# Minibinder variants against an Akkermansia nuclear transport factor 2 family protein

The target is a nuclear transport factor 2 family protein from Akkermansia, or possibly one domain of it.

Target sequence: MKKIISIIFSCFICHVGYSENNLEYIIQLNEALYNALHEKDQRISGFFFPGKKEDTFHFTPVEKKLIVNALKKQVAMYMKKGKTDSFRTELTQAPSAVLYIGECQLYWYGQPGNKEGADMLIYQGILFKVNRIDKILSDKKNSKK

Starting minibinder: SKEERYEELRKGFDELIKSGLKNEAHKSFYEDLLDDFEKADDEEAESVENIIRKLRRYLRRRR

The predicted pose of the binder on its target:
């Protein structure tokens, strides 16, 4: 049984070693975040696994702002310090959800009753701490829409 | 001289705009980084400057 999911930023070290690739990913994410905030009528969306693509849900404008602003803070931290608040974990399971922000796909690995990884989104191997994402997604899953 | 470094980085941004940079998200990103450089202490300023130079190189390649 693999209970210890230690979020280790060894993947960050690898990404620092490929800094031009990581910069490309960050620039693409920043563009997606910028467009999400400047397109008032555009919503970001998500999908829970396992499921059907027709089960794609949309975040409310409030949820969009919370998620996008948290991600912008993490991007800014990465640009200033070369790292985020979070460490990559060695995950042995499939993601529980994916979020779509423009062309960017961000994965969520939260599990019921397990706090490790529940406050993070993972984009291209980079871990972004997004406080409240566990609550937002749990509410989405339980909501009838 | 941090002021001289800032002016060089700003000049690089102006040159990108003159050469055809129109993407508002990219312009905003560069401006945010310039602001971060100006507010940074010496250690952070070096890190931010390195990233601005990498962003400039990336934007030059992607017309």
């Amino acid at each position: 049984m693999k209970k210890i999911i230690s979020i280790i930023f060894s993947c960050f070290i690898c990404h620092v070693g490929y800094s031009e690739n990581n910069l490309e990913y960050i620039i693409q994410l920043n563009e997606a975040l910028y467009n999400a905030l400047h397109e008032k009528d555009q919503r970001i969306s998500g999908f829970f696994f396992p499921g059907k693509k027709e089960d794609t849900f949309h975040f409310t404008p409030v949820e969009k702002k919370l998620i996008v602003n948290a991600l912008k803070k993490q991007v800014a931290m990465y640009m200033k310090k070369g790292k985020t608040d979070s460490f990559r974990t060695e995950l042995t399971q499939a993601p529980s959800a994916v979020l779509y922000i423009g062309e960017c796909q961000l994965y969520w690995y939260g599990q019921p009753g397990n706090k490790e990884g529940a406050d993070m989104l993972i984009y291209q191997g980079i871990l972004f701490k997004v406080n409240r994402i566990d609550k937002i997604l749990s509410d989405k899953k339980n909501s009838k829409k | 001289s941090k002021e001289e470094r800032y002016e060089e980085l700003r000049k690089g941004f102006d040159e990108l705009i003159k050469s055809g940079l129109k993407n508002e998200a990219h312009k905003s990103f560069y401006e945010d980084l310039l602001d971060d450089f100006e507010k940074a202490d010496d250690e952070e300023a070096e890190s931010v400057e390195n990233i601005i130079r990498k962003l400039r190189r990336y934007l030059r390649r992607r017309r």

All structures and binding outcomes here were computed, and none was measured experimentally.

## 1. p.Ala25Met

Ala25, in the binder's second helix, rested against target Glu31 and Tyr34. With p.Ala25Met, the variant scored far below the starting design, which remained the reference. The model could not place the binder reliably, perhaps because the long methionine did not fit a space suited to a methyl group.

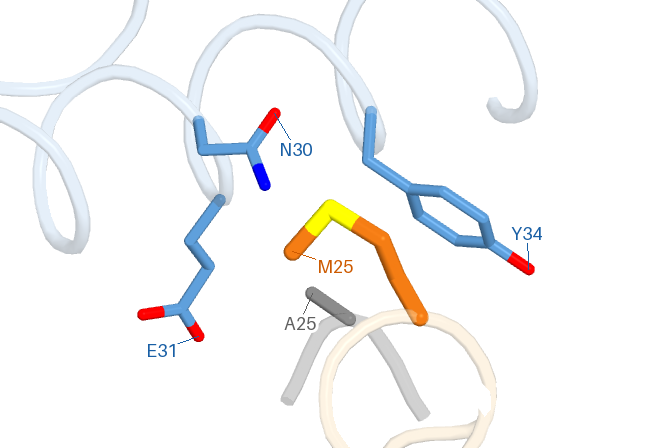
Binder p.Ala25Met near target Asn30, Glu31 and Tyr34, with the old side chain gray, the new one orange and target residues blue. Only one of the repeated predictions is pictured each time, with dashes for its possible hydrogen bonds; some don't hold up in repeat predictions, and the text doesn't count them.

## 2. p.Tyr58His

Tyr58, in the binder's third helix, lay against target Glu24 and Ile27. The mutation p.Tyr58His was predicted to be tolerated, without displacing the reference. Histidine touched target Leu23 and Ile27. The backbone of binder Ala25 gained a hydrogen bond to target Asn30, while binder His26 traded its bond to target Glu31 for contact with Ile27. Binder Arg57 lost its salt bridge to target Glu20. Gains and losses may have cancelled.

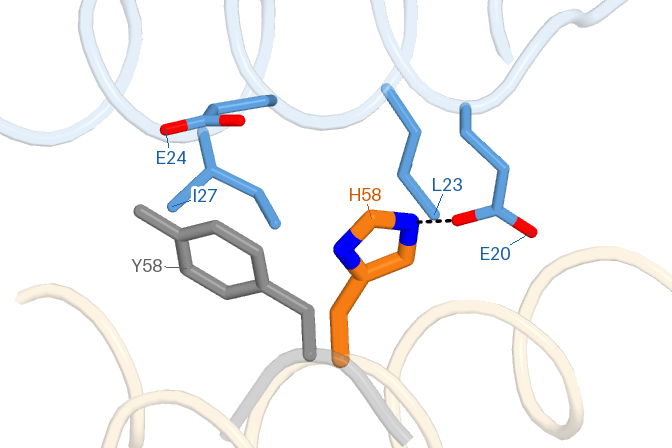
Binder p.Tyr58His with target Glu20, Leu23, Glu24 and Ile27.

## 3. p.Phe29Met

Binder Phe29, in the second helix, contacted target Ile27, Asn30, Val75 and Met79. With p.Phe29Met the modelled interface improved, and this variant became the reference. Methionine kept these partners except Val75. Binder Asp36 no longer leaned on target Lys80, and the salt bridge from binder Arg57 to target Glu20 disappeared. A flexible chain may have settled comfortably on this largely hydrophobic patch, but the contacts alone did not explain the gain.

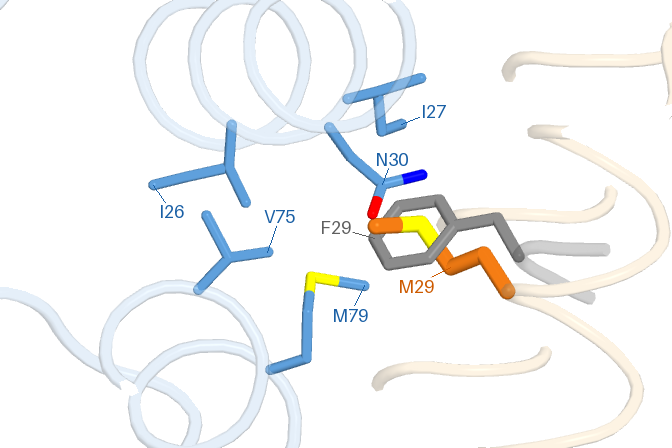
Binder p.Phe29Met with target Ile27, Asn30, Val75 and Met79.

## 4. p.Asn23Asp

Asn23, in the loop before the binder's second helix, formed a hydrogen bond with target Glu31. The mutation p.Asn23Asp was predicted to diminish binding sharply and was discarded. Aspartate put a negative charge beside the target's glutamate. Although similar in shape to asparagine, it lacks the amide donor, so repulsion probably replaced attraction.

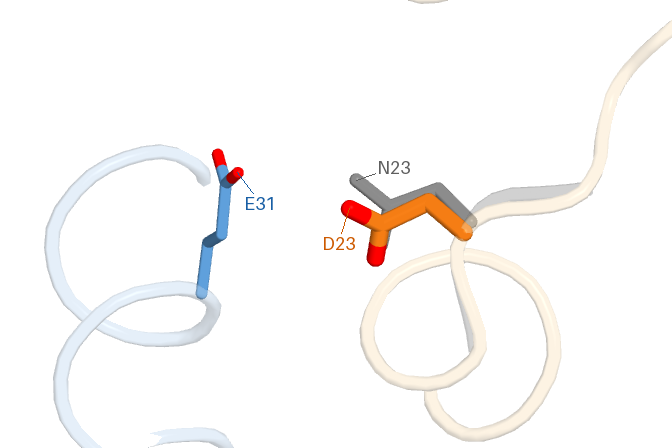
Binder p.Asn23Asp with target Glu31.

## 5. p.Met29Phe and p.Lys54Gln

This variant combined p.Met29Phe with p.Lys54Gln in the third helix. Binder Met29 had touched target Ile27, Asn30 and Met79, and binder Lys54 had touched target Leu23. The pair came out behind in the prediction, so the reference stayed. Phenylalanine regained target Val75, and glutamine still met Leu23. These contacts offered no clear cause, and neither mutation could be blamed alone.

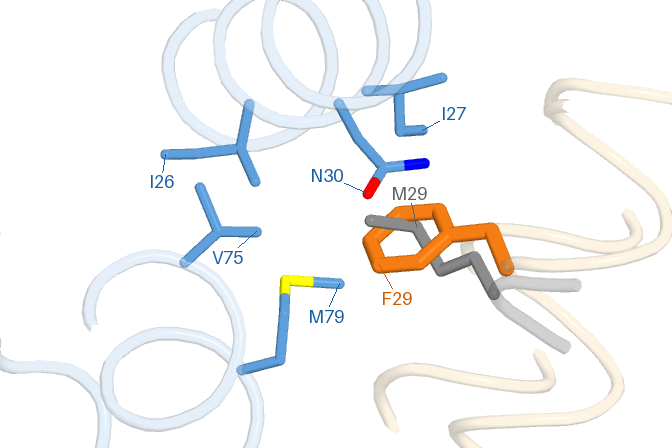
Binder p.Met29Phe with target Ile27, Asn30, Val75 and Met79.

## 6. p.Met29Thr

The mutation p.Met29Thr replaced the binder methionine that lay across target Ile27, Asn30 and Met79. The modelled interface deteriorated severely, and methionine was retained. Threonine formed a hydrogen bond with target Asn30 but lost the hydrophobic contacts. One polar bond apparently could not compensate for leaving that surface uncovered.

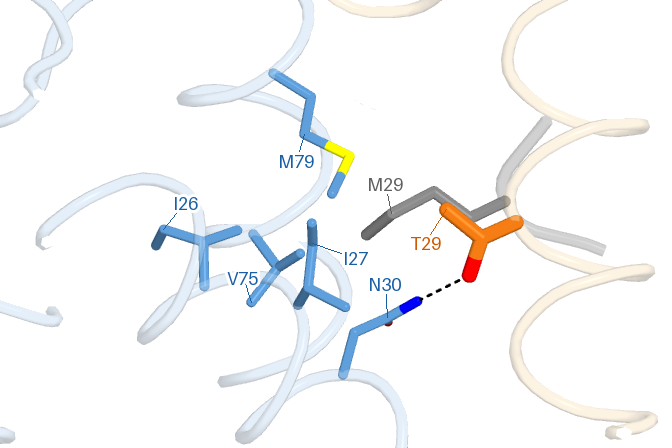
Binder p.Met29Thr with target Ile27, Asn30, Val75 and Met79.

## 7. p.Tyr58Phe

Binder Tyr58, next to target Glu24 and Ile27, lost its hydroxyl through p.Tyr58Phe. The variant scored level with the reference and was not adopted. Phenylalanine kept both partners, and binder Asp36 regained contact with target Lys80. The ring seemed to matter more than the hydroxyl.

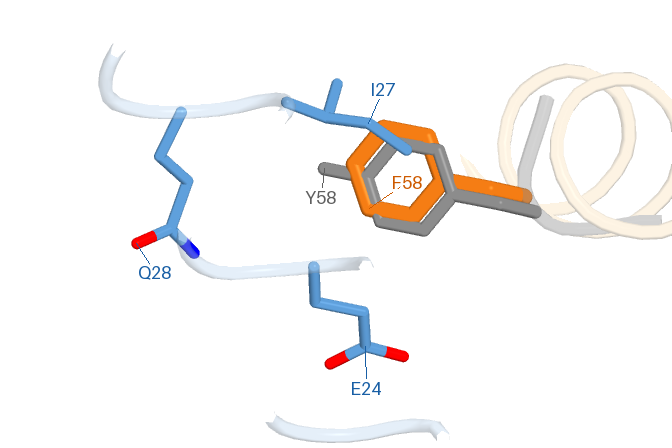
Binder p.Tyr58Phe with target Glu24, Ile27 and Gln28.

## 8. p.Arg61Lys

Arg61, near the end of the binder's third helix, only grazed target Glu24. The prediction was essentially unchanged by p.Arg61Lys, as was the reference. Lysine found no lasting partner, while binder Asp36 again met target Lys80. Exchanging positive side chains at the rim probably left little at stake.

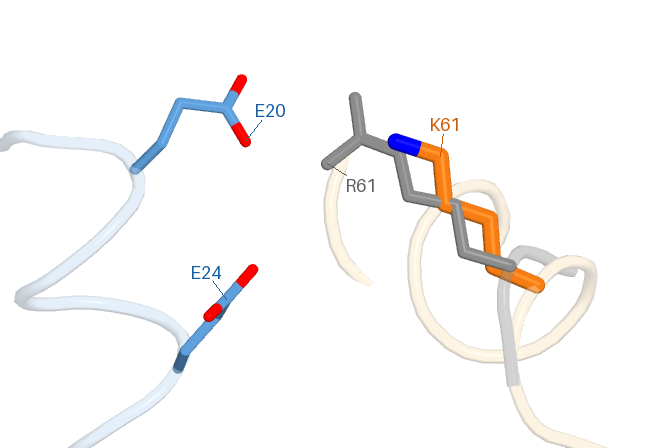
Binder p.Arg61Lys with target Glu20 and Glu24.

## 9. p.Met29Pro

In p.Met29Pro, proline replaced the binder's contact with target Ile27, Asn30 and Met79. This was predicted to be highly damaging and was dropped. No dependable binding arrangement emerged. Proline lacks the backbone hydrogen that a helix needs, so it may have distorted the second helix as well as removing a long hydrophobic side chain.

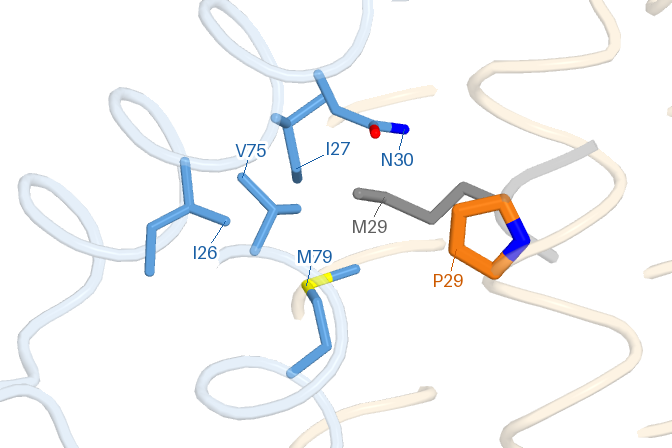
Binder p.Met29Pro with target Ile27, Asn30, Val75 and Met79.

## 10. p.Asn23Gln

Binder Asn23, the hydrogen-bond partner of target Glu31, was lengthened by p.Asn23Gln. The variant scored far below the reference, which was kept. Glutamine merely brushed Glu31. Binder Lys54 left target Leu23, although the backbone of binder Ala25 bonded to target Asn30. Together with the aspartate result, this suggested that the position needed a donor at just the right reach.

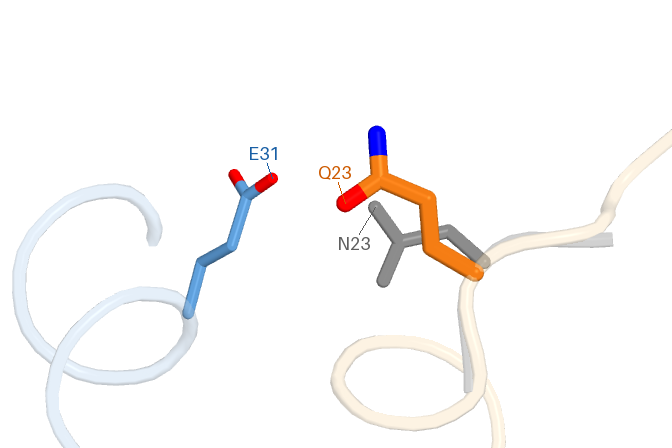
Binder p.Asn23Gln with target Glu31.

## 11. p.Ser47Asn and p.Lys54Gln

Both p.Ser47Asn and p.Lys54Gln fell in the binder's third helix. Ser47 had only faint contact with target Lys80, Lys81 and Gly82, while Lys54 rested on target Leu23. Together they were predicted to boost binding, and both entered the new reference.

Asparagine formed hydrogen bonds with the backbone of target Lys80 and Lys81 and lay against Lys81. Glutamine kept the Leu23 contact. Backbone carbonyls at the end of a helix often lack partners, so an amide plausibly suited this spot, though this comparison could not separate the mutations.

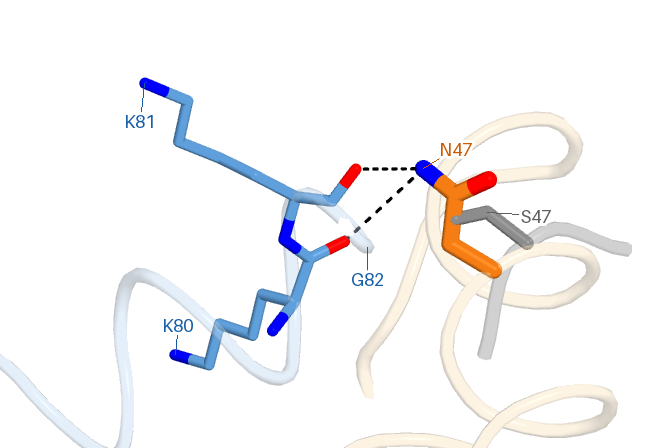
Binder p.Ser47Asn with target Lys80, Lys81 and Gly82.

## 12. p.Glu24Asp

The binder's Glu24, at the start of its second helix, leaned on target Tyr34. Shortening it with p.Glu24Asp was predicted to be tolerated, and the reference stood. Aspartate still reached Tyr34, suggesting that the extra length was unnecessary.

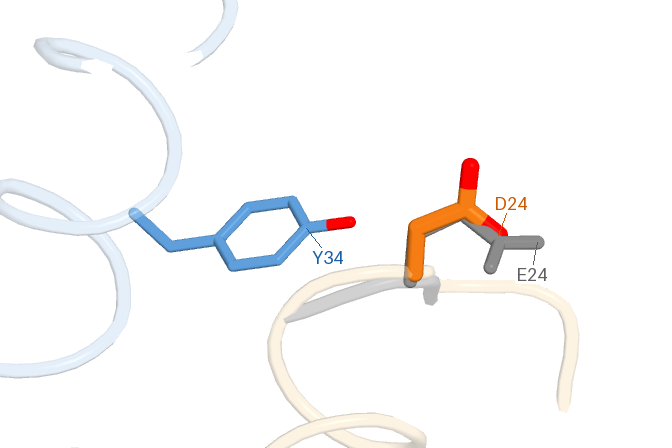
Binder p.Glu24Asp with target Tyr34.

## 13. p.Met29Phe

Binder Met29 still touched target Ile27, Asn30 and Met79 when p.Met29Phe was applied alongside Asn47 and Gln54. The mutation was predicted to be advantageous, giving a new reference. Phenylalanine contacted target Asn30, Val75 and Met79 but not Ile27, and binder Arg61 lost a salt bridge to target Glu24.

The preference seen in variant 3 had reversed, so the better side chain apparently depended on its surroundings. This design also differed from the unsuccessful variant 5 only by Asn47, which pointed to a real contribution from that residue in the model. Its hold on the target may have seated the ring differently.

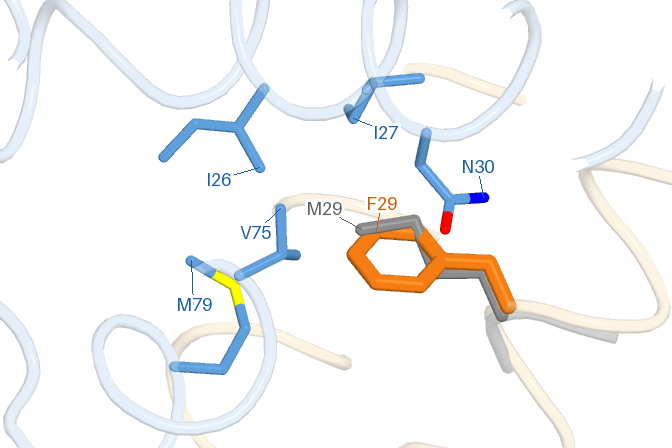
Binder p.Met29Phe with target Ile27, Asn30, Val75 and Met79.

## 14. p.Glu24Asp and p.Leu33Phe

In the binder's second helix, Glu24 touched target Tyr34 and Leu33 touched target Met79. Combining p.Glu24Asp with p.Leu33Phe left the variant far behind in the prediction, and neither was kept. Both new residues retained those partners. However, binder Glu44 lost target Lys80, and binder Asn47 lost its contact and backbone bond with target Lys81. Since aspartate had been tolerated earlier, crowding by phenylalanine was the likelier cause, although it was not tested alone.

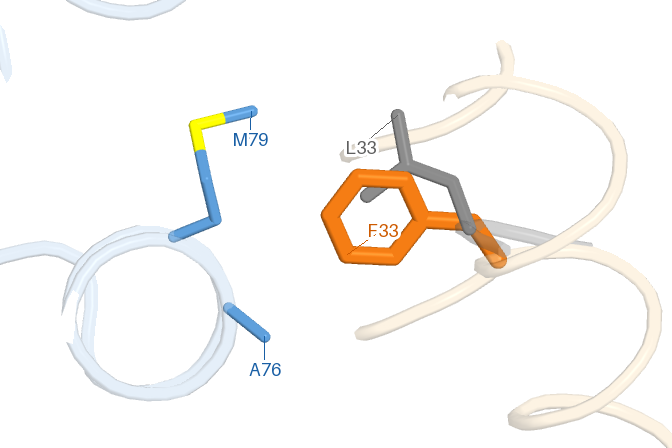
Binder p.Leu33Phe with target Ala76 and Met79.

## 15. p.Glu24Val

The mutation p.Glu24Val removed the charge from the binder residue beside target Tyr34. Predicted binding hardly moved, so glutamate stayed. Valine also lay against Tyr34, implying that this contact needed some side-chain surface but no particular charge.

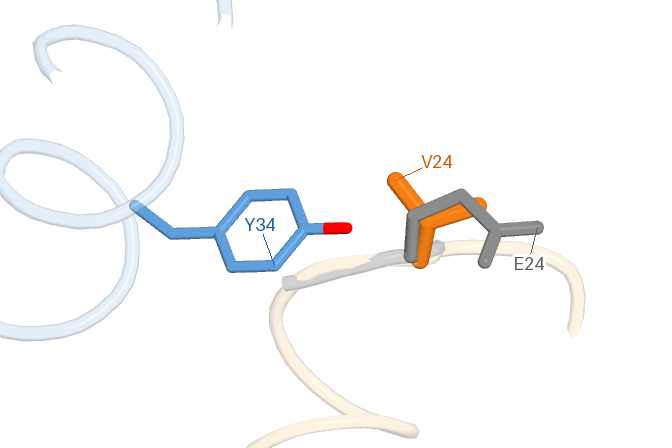
Binder p.Glu24Val with target Tyr34.

## 16. p.Ala25Tyr

Binder Ala25, tucked against target Glu31 and Tyr34, received an aromatic ring through p.Ala25Tyr. The variant scored far below the reference and was set aside. Its position on the target was too uncertain to assign contacts. As with methionine, the side chain probably demanded more room than was available.

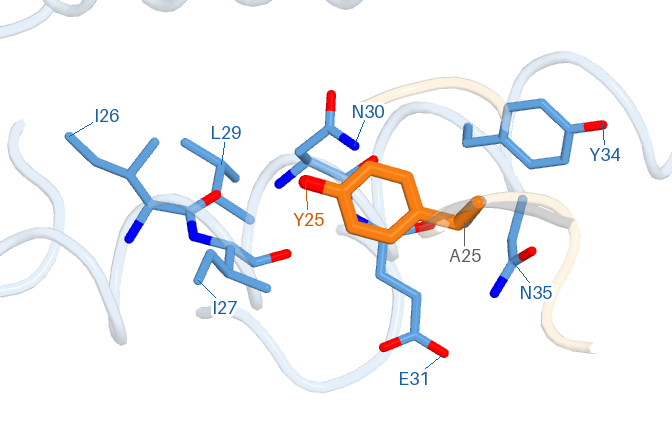
Binder p.Ala25Tyr, overlaid on the earlier design's pose, with target Ile27, Asn30, Glu31, Tyr34 and Asn35.

## 17. p.Asn47Tyr and p.Leu55Ala

Binder Asn47 bonded to the backbone of target Lys80 and Lys81 and touched both, along with Gly82. Binder Leu55 covered target Ile27. With p.Asn47Tyr and p.Leu55Ala, the modelled interface deteriorated greatly, and the reference was kept.

Tyrosine lay against target Met79, Lys80 and Lys81 without the hydrogen bonds, while alanine only skimmed target Leu23 and Ile27. Binder Phe29 lost target Val75, and binder Glu44 and Val48 lost target Lys80, though binder His26 gained contact with target Glu31. The missing bonds, the reduced hydrophobic cover, or both could have been responsible.

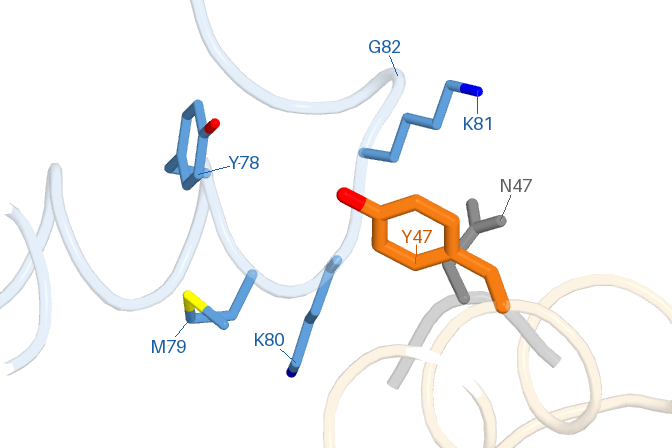
Binder p.Asn47Tyr with target Met79, Lys80, Lys81 and Gly82.

## 18. p.Tyr58Phe

Binder Tyr58 still lay against target Glu24 and Ile27 when p.Tyr58Phe was applied to the current reference. The variant came out neither ahead nor behind in the prediction, and tyrosine remained. Phenylalanine preserved both contacts, so the hydroxyl again appeared dispensable.

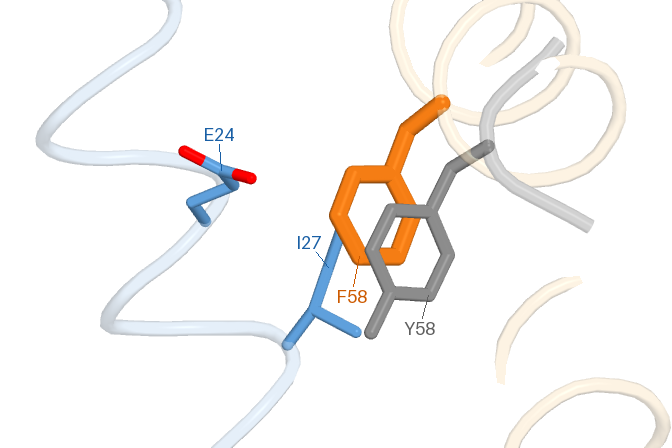
Binder p.Tyr58Phe with target Glu24 and Ile27.

## 19. p.Ala25Asp

With p.Ala25Asp, an acid replaced the binder's methyl group beside target Glu31 and Tyr34. The mutation was predicted to be severely damaging and was not carried forward. The model found no trustworthy placement for the binder. Like methionine and tyrosine, aspartate may have been too large, and its charge could also have repelled Glu31.

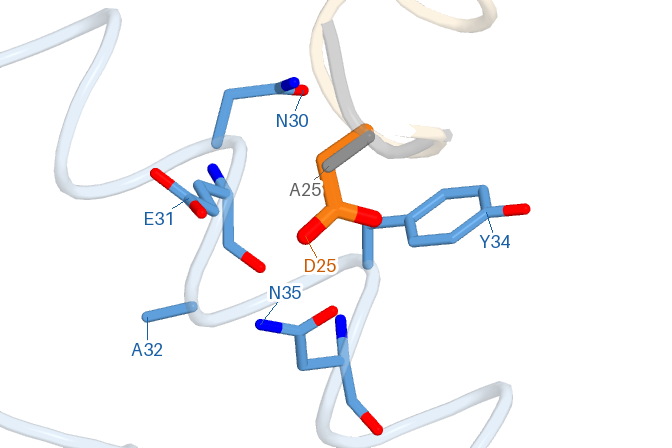
Binder p.Ala25Asp, overlaid on the earlier design's pose, with target Asn30, Glu31, Tyr34 and Asn35.

## The resulting design and the target's preferences

Variant 13 was the best overall, scoring far above the starting design with a confidently modelled interface. It carried only p.Ser47Asn and p.Lys54Gln, because position 29 had returned to phenylalanine.

Final minibinder: SKEERYEELRKGFDELIKSGLKNEAHKSFYEDLLDDFEKADDEEAENVENIIRQLRRYLRRRR

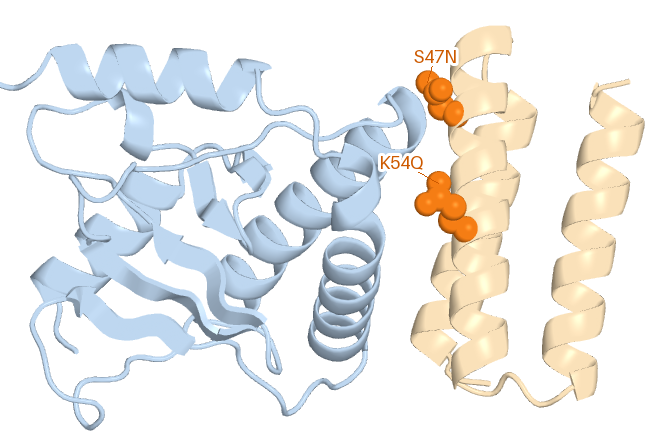
The final complex, with the target pale blue, the binder pale orange and side chains that differ from the start as orange spheres.

Near target Glu31 and Tyr34, the predictions favored a close fit: asparagine at binder position 23 to bond with Glu31, and a small alanine at 25. They disfavored a longer amide at 23, bulk at 25 and negative charge at either.

The target patch around Val75 and Met79 favored a large hydrophobic residue at binder position 29. Phenylalanine led once Asn47 and Gln54 were present, whereas threonine and proline fared very poorly. At target Lys80 and Lys81, the predictions favored binder Asn47, whose amide reached the backbone.

Binder Leu33 and Ile51 against target Met79, and Leu55 against target Ile27, supplied further hydrophobic cover. Enlarging 33, shrinking 55 and placing tyrosine at 47 all looked risky, though each was tested only in a pair. Binder Gln54 met target Leu23, but its own benefit was not established. There was more freedom at binder position 24, which accepted aspartate or valine, at 58, which accepted other aromatic rings, and at 61, which accepted lysine.